Engineer: The target is a primase-like DNA-binding domain-containing protein from Hyphomicrobium, possibly just one domain of it. The binder is a nanobody, numbered sequentially along its chain.

Target: MGDKVEELGWQVATFAADRLHPDEYSCVGSSAVWEAYLAWCRERHAVPLAFAVFHNEFEKVAEAVGMKRRQVGAHVNYDGVRVESTVTA

Starting design: QVQLVETGGGLVQPGGSLKLSCAASGSVFFIIPMGWYRQAPGKQRELVATMIDEDRTFSEDSVKGRFTISRDNAKNTVYLQMNSLKPEDTAVYYCNALAISSTGGEYWGQGTQVTVSS

Modelled complex:
């Protein structure tokens, strides 16, 4: 099973399971997902993936689980989910 | 509450086949299948097969070519197809998954017995 670096999809999937929750009346943007991911990494004292790498892996998770996504300009919105953010304020 | 339930185990002769299922029940909305593990009496639990996504799977050398992991997202179910079974495959098989749910997190099933003997 090897090095955790070789399991990029597992890290991103774990983040998704920890921070995303079903909510049919919500949507979440890719920037909000990214911010939650950075907070998730800080809590674990982990170095985050570069944005492009994270986004690519998160898109694979979203597709694999069937999240409805909408491209809005340079951003993506994911319907039917909300993201749990760490209280940082 | 999320619960993973394995089914499909049983007694089978060497060379036979079984298909294990791991279904999520409760308040689960999405399931991300992680893998199947097994534990033989007196041994440590060992990884059998994992699924990173539909295109990326991994199997232990001892089962490679014989066991295939797959999933059905519409049913929140992951499968392990086991072919060419051998007595050394005898074990309790557990599924492991992540869930995007109201509680989220990592979940394990209770296990299903697979016995391969003449």
């Amino acid at each position: 099973m090897g090095d955790k670096v070789e399991e990029l999809g597992w890290q991103v999937a774990t983040f998704a399971a920890d921070r995303l929750h079903p909510d049919e009346y919500s949507c979440v943007g890719s920037s909000a997902v990214w911010e939650a991911y950075l907070a998730w990494c800080r809590e674990r004292h982990a170095v985050p993936l570069a944005f492009a790498v994270f986004h690519n892996e998160f898109e694979k998770v979203a597709e694999a689980v069937g999240m409805k996504r909408r491209q809005v300009g340079a951003h993506v919105n994911y319907d039917g989910v909300r993201v749990e953010s760490t209280v940082t304020a | 509450q999320v619960q993973l339930v394995e089914t499909g185990g049983g007694l089978v002769q060497p060379g036979g086949s079984l298909k294990l299922s791991c279904a999520a029940s409760g308040s689960v909305f999405f399931i991300i299948p992680m893998g199947w593990y097994r534990q033989a009496p007196g041994k440590q639990r060992e990884l059998v097969a994992t699924m990173i996504d539909e295109d990326r799977t991994f199997s232990e050398d001892s089962v490679k070519g014989r066991f295939t992991i797959s999933r059905d997202n519409a049913k929140n179910t992951v499968y392990l197809q086991m072919n060419s079974l051998k007595p050394e495959d005898t074990a309790v098989y557990y599924c492991n998954a992540l869930a995007i749910s109201s509680t989220g997190g990592e979940y394990w099933g209770q296990g299903t017995q697979v016995t391969v003997s003449s």

What is the site like?

Analyst: It is largely hydrophobic. Target helices supply W10, A13, A16, A17, V61 and V65, with L20, H21, P22 and M67 alongside. The binder's CDR1 covers the V65 region, CDR2 meets W10, and CDR3 runs from A13 to H21. All structures and outcomes here come from prediction, not measurement, and real binding may differ.

Engineer: What does I52T/F58Y/S101N do?

Analyst: Predicted affinity is lower, and the variant has no reliable placement. Binder I52 originally rests against target G9 and W10, and S101 hydrogen-bonds through its backbone to target H21. A smaller, polar threonine may cover W10 poorly, but the three changes cannot be separated.

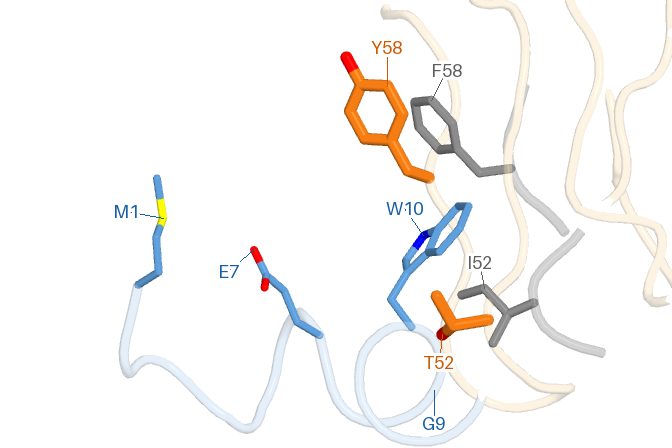
I52T and F58Y near target G9 and W10, with old side chains gray, new ones orange and target residues blue. Dashes in these pictures mark polar contacts in a single prediction; the text goes by what most predictions agree on, which may be fewer bonds.

Engineer: And T50S alone?

Analyst: It is predicted to be neutral. Losing a methyl group ends this CDR2 residue's steady contact with target W10, which suggests that contact contributes little here. The starting design remains the running best.

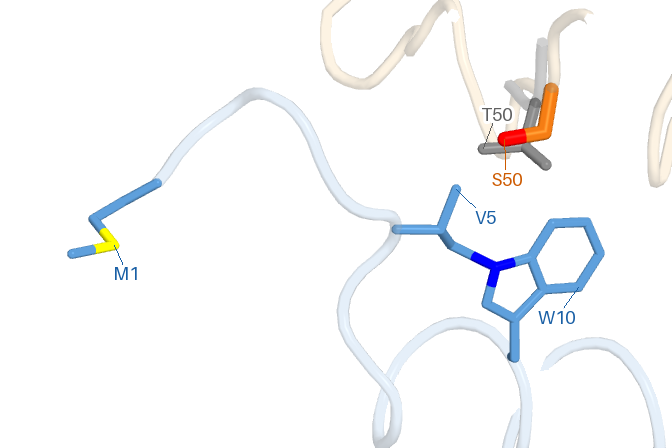
T50S near target V5 and W10.

Engineer: What about F29L/I52E/I100W?

Analyst: The modelled interface deteriorates, leaving the binder's position uncertain. The original residues all make nonpolar contacts: F29 with target P22, I52 with G9 and W10, and I100 with A16 and L20. Charge at 52 or bulk at 100 could each be responsible.

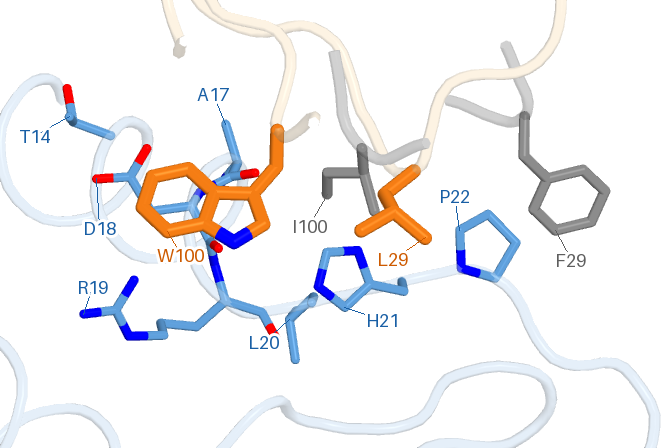
I100W and F29L, laid onto the earlier design's pose, near target A17, L20, H21 and P22.

Engineer: How does I31Y/F58Y/A99T/I100F fare?

Analyst: It is computed to be unfavorable, again without a trustworthy binding mode. Binder I31 and A99 only graze the target, and F58 has no steady contact. That makes replacing I100, seated against target A16 and L20, a plausible but unproven cause.

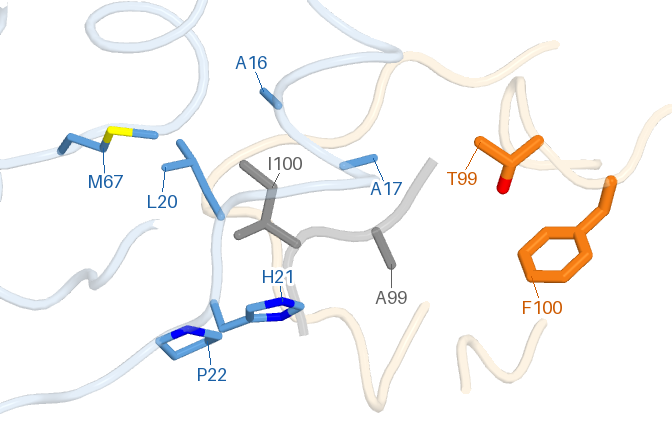
I100F and A99T, laid onto the earlier design's pose, near target A16, A17 and L20.

Engineer: What happens with F30P in CDR1?

Analyst: Predicted affinity is much higher, and this becomes the running best. Binder F30 lies against target V65 and M67, whereas proline keeps only V65. However, neighboring F29 now reaches target V65, M67 and V81. Proline probably makes room and shapes the loop so that this ring can settle into the hydrophobic patch.

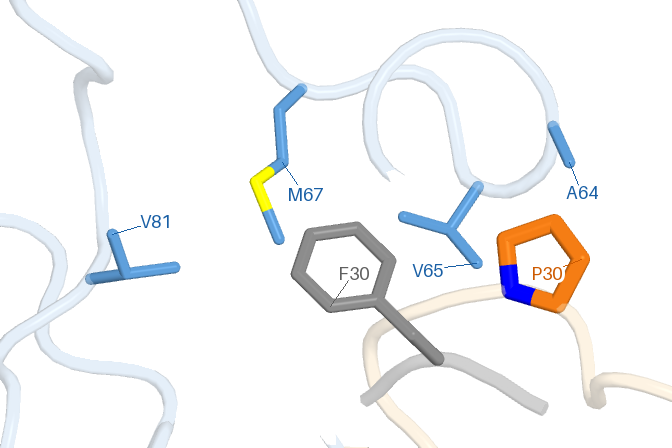
F30P near target V65, M67 and V81.

Engineer: And I100L in CDR3?

Analyst: The predicted effect is strongly negative. Isoleucine contacts target A16, L20 and V65, while the leucine variant has no dependable placement. The two are equal in size and similarly hydrophobic, so shape seems to matter, perhaps isoleucine's branching next to the backbone.

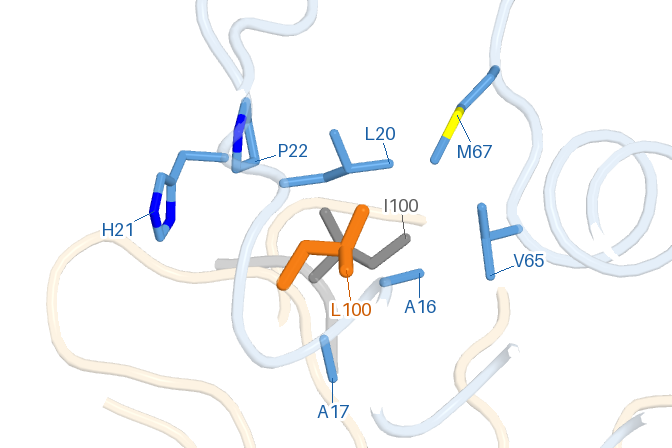
I100L near target A16, L20 and V65.

Engineer: What comes of I52W/A99L/S102N/G105F?

Analyst: The modelled interface deteriorates sharply, and no convincing arrangement emerges. In the running best, I52 meets target W10, while the backbones of S102 and G105 hydrogen-bond to target H21 and A17. Large rings at 52 and 105 may crowd these contacts.

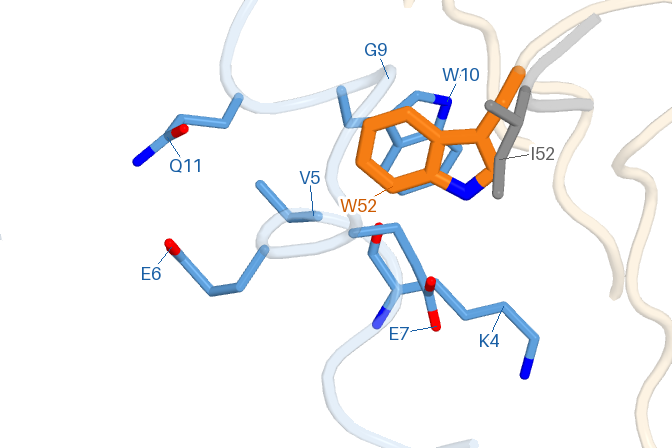
I52W, laid onto the earlier design's pose, near target G9 and W10.

Engineer: How about I52L/F58I/A99I/T103R?

Analyst: This is predicted to be beneficial, and all four changes enter the running best. The contacts do not explain why. Binder L52 touches target W10 more lightly than isoleucine does, and position 58 still lacks a steady partner. I99 brushes target A17 as alanine does, and R103 just reaches target H21.

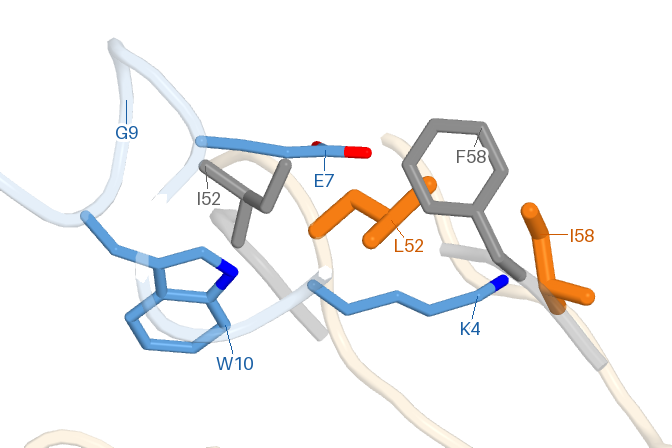
I52L and F58I near target G9 and W10.

Engineer: What does I31P/P33A/T57I do?

Analyst: It is computed to be highly favorable and becomes the running best. The changed residues hardly engage: position 31 stays off the target, 33 still skims target W10, and I57 newly skims it. Around them, binder I32 trades target V65 for V61, T50 gains W10, and L52 gains G9, while M34 loses W10 and I100 loses V65. Moving the proline may reshape CDR1 and reseat the binder, though no change is isolated.

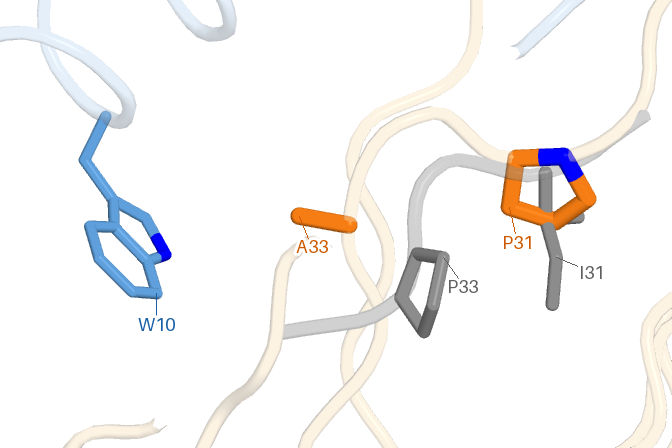
P33A and I31P near target W10.

Engineer: And V28T/F29V/S102M/G104A?

Analyst: Predicted affinity drops. Binder F29 spans target P22, V65, M67 and V81, but valine only grazes V65. T28 loosens the contact with target P22, and M102 loses the backbone bond to H21. A104 gains target D18, apparently too little to compensate. Losing the ring is a likely contributor.

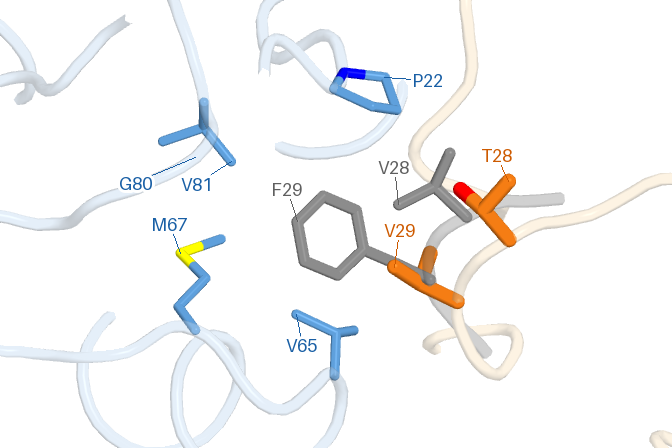
F29V and V28T near target P22, V65, M67 and V81.

Engineer: What about V28I/P30R/E54P/D55S?

Analyst: The predicted effect is neutral, so the running best stays. Binder I28 keeps target P22, and positions 54 and 55 remain without steady contacts. R30 retains target V65 and adds hydrogen bonds to the backbone of A64 and V65. Proline is therefore not the only workable residue at 30, at least in this combination.

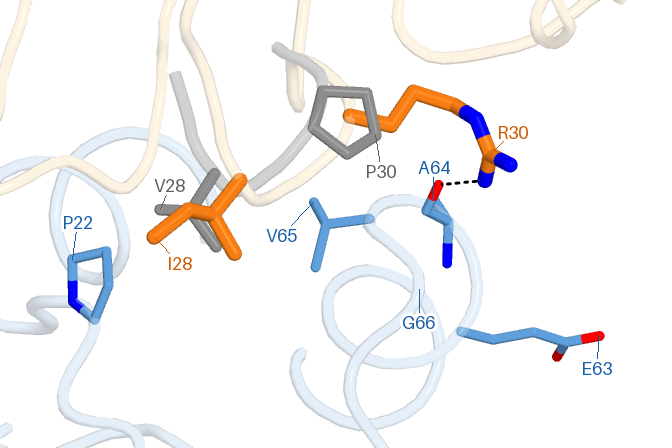
P30R and V28I near target P22, A64 and V65.

Engineer: What does G105T do?

Analyst: Predicted affinity is essentially unchanged, and glycine stays. Threonine gives up glycine's backbone hydrogen bond with target A17, but rests against A17 and D18 and hydrogen-bonds to D18. The exchange appears roughly even.

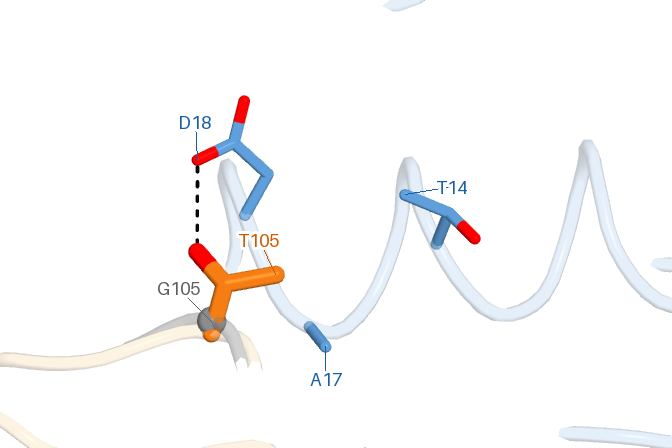
G105T near target A17 and D18.

Engineer: How does P30G/L52F/S101Q/G105D fare?

Analyst: It is predicted to be strongly deleterious. Binder G30 swaps proline's nonpolar contact with target V65 for a backbone bond, and F52 keeps target W10 but trades G9 for V61. Q101 preserves the bond to target H21. D105 loses the backbone bond to target A17 and puts a negative charge beside D18, so repulsion may add to a looser CDR1.

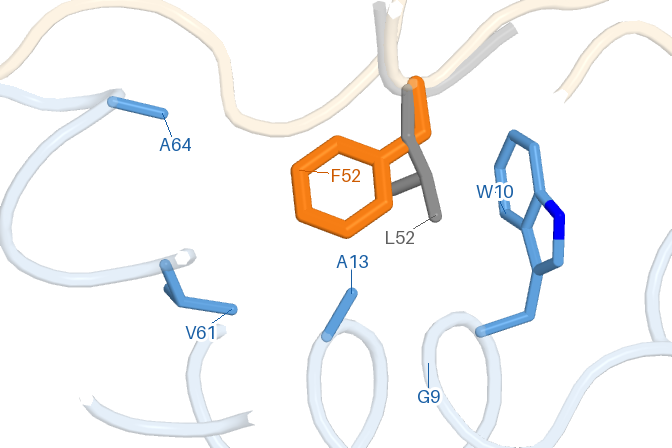
L52F near target G9, W10 and V61.

Engineer: And S102Y?

Analyst: The modelled interface holds steady, and the change is not kept. Both residues hydrogen-bond to target H21 through their backbone, which probably explains why a much larger side chain makes so little difference.

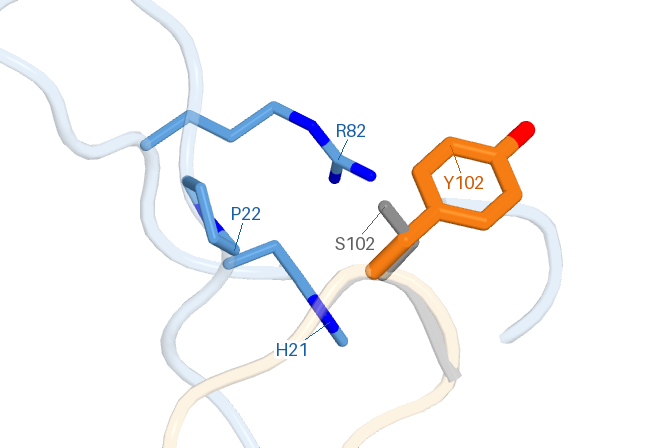
S102Y near target H21 and P22.

Engineer: What about F29Y?

Analyst: It is computed to be neutral, so phenylalanine stays. Tyrosine loses target M67 but still covers P22, V65 and V81. The aromatic ring seems to do the work, with the hydroxyl merely tolerated.

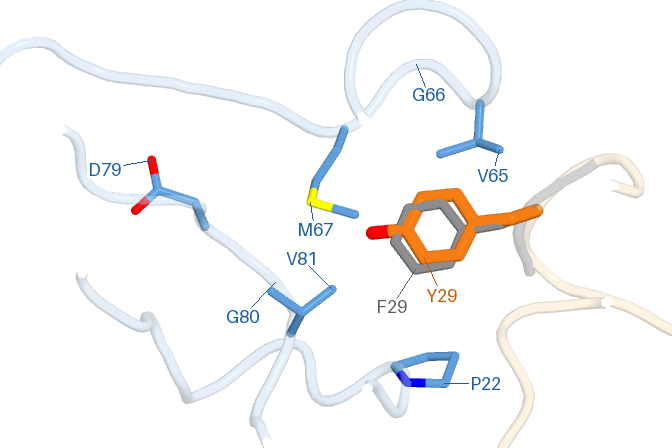
F29Y near target P22, V65, M67 and V81.

Engineer: What happens with P30M/I32V/T50V/I99F?

Analyst: Predicted affinity is far lower. Binder M30 keeps target V65 and adds a backbone bond to it, while the shorter V32 loses target A17 and picks up V65. V50 still meets target W10, and F99 still only brushes A17. An altered CDR1 fit may be responsible, but these modest shifts do not explain so large a loss.

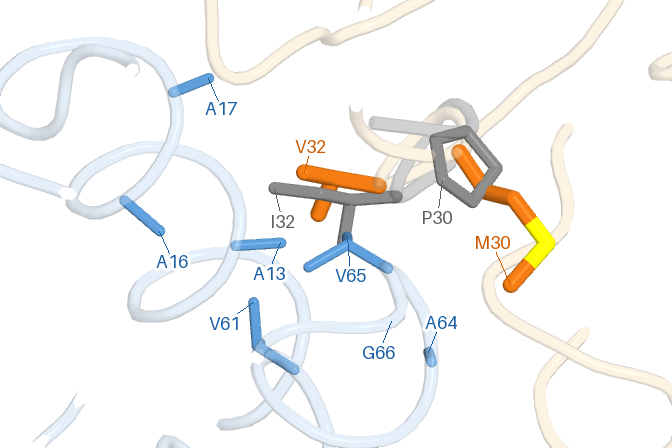
I32V and P30M near target A13, A17, V61 and V65.

Engineer: And P30M/I99V/I100L?

Analyst: This is computed to be very unfavorable. Binder M30 again contacts and hydrogen-bonds to target V65, and V99 stays marginal. L100 keeps target A16 but exchanges L20 and H21 for P22, and binder S102 loses its bond to H21. Since I100L is deleterious alone in an earlier design, it is the leading suspect.

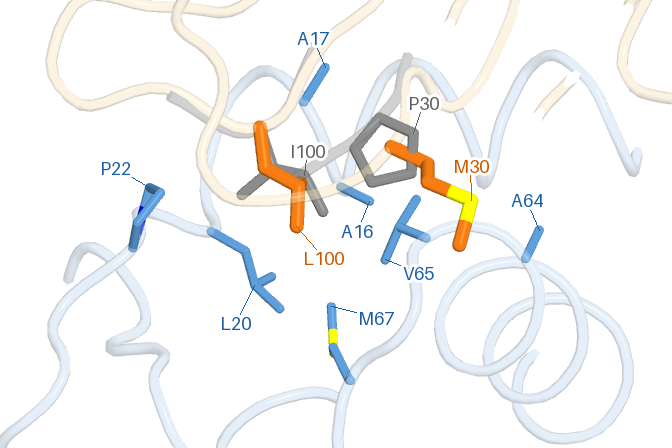
I100L and P30M near target A16, L20, P22 and V65.

Engineer: What does I58V/S102P/G105F/E106S do?

Analyst: The predicted effect is heavily negative. Binder I58 contacts target W10 in the running best, and valine does too, while position 106 stays clear. P102, lacking a backbone NH, loses the bond to target H21, and F105 trades the bond to A17 for nonpolar contact with A17 and D18. Binder L98 also loses target A17, and I100 loses A16, suggesting that CDR3 is displaced.

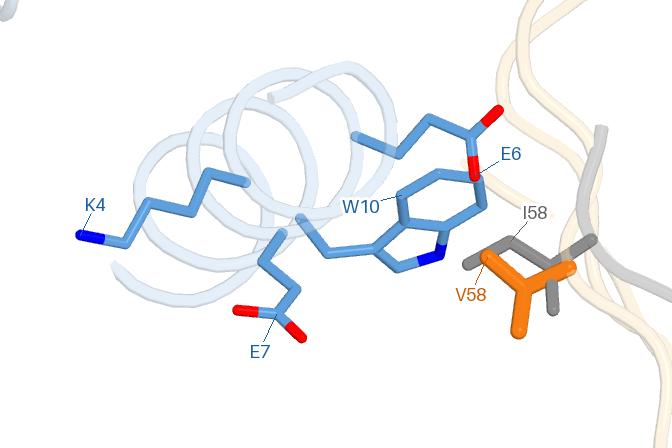
I58V near target E7 and W10.

Engineer: How about A33N/I58T/S101H?

Analyst: The modelled interface deteriorates greatly. Binder H101 keeps the backbone bond to target H21. N33 presses closer to target W10 than alanine does, while T58 and the unchanged L52 both lose contact with it. Polar side chains may disrupt the hydrophobic cover around that tryptophan.

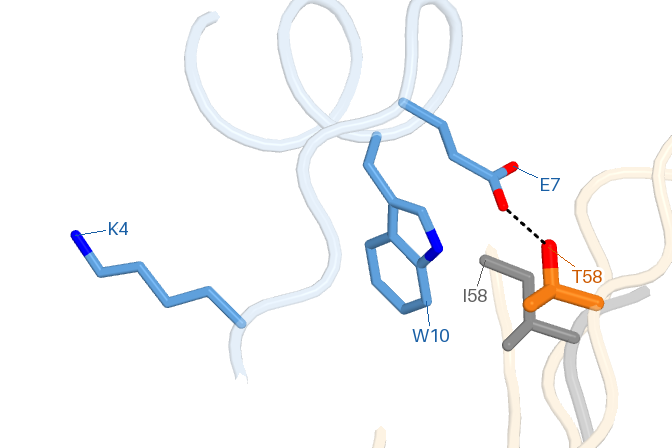
I58T near target E7 and W10.

Engineer: Which design is best overall?

Analyst: The one carrying F30P/I31P/P33A/I52L/T57I/F58I/A99I/T103R. Its predicted affinity is far higher than the starting design's, and its interface is modelled with confidence.

Final design: QVQLVETGGGLVQPGGSLKLSCAASGSVFPPIAMGWYRQAPGKQRELVATMLDEDRIISEDSVKGRFTISRDNAKNTVYLQMNSLKPEDTAVYYCNALIISSRGGEYWGQGTQVTVSS

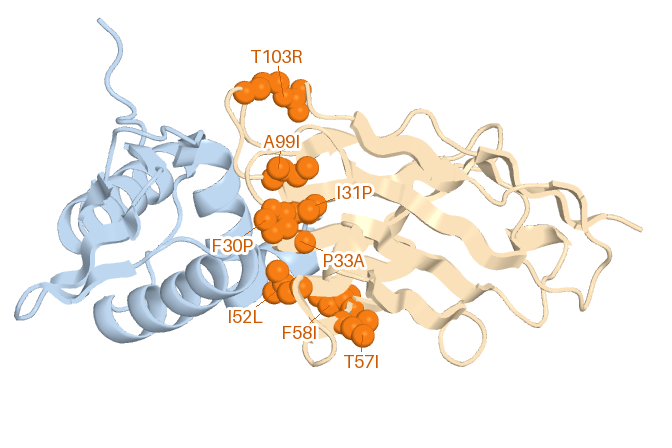
The whole final complex, with the target pale blue, the binder pale orange and side chains that differ from the start as orange spheres.

Engineer: So what does this target want from a binder?

Analyst: The predictions favor well-fitted hydrophobic side chains, supported by backbone hydrogen bonds. In CDR1, that means an aromatic residue at 29 over target P22, V65 and V81, with proline rather than phenylalanine at 30. I32 lies against target A13, A17 and V61, in a loop carrying P31 and A33.

In CDR2, aliphatic L52 and I58 surround target W10 along with T50. Binder R56 also touches W10 and forms a salt bridge with target E57, though it sits near the like-charged K60 and is never varied.

In CDR3, L98 covers target A13, T14 and A17, and the predictions specifically favor isoleucine at 100, against A16, L20 and H21. The backbones of binder 101 and 102 bond to target H21, and that of G105 to A17, although tyrosine at 102 and threonine at 105 are tolerated.

The clearest change to avoid is I100L. On weaker evidence from combined changes, the predictions also disfavor a small side chain at 29, methionine or glycine at 30, polar or aromatic residues at 52, polar replacements at 33 and 58, proline at 102, and a ring or negative charge at 105 beside target D18.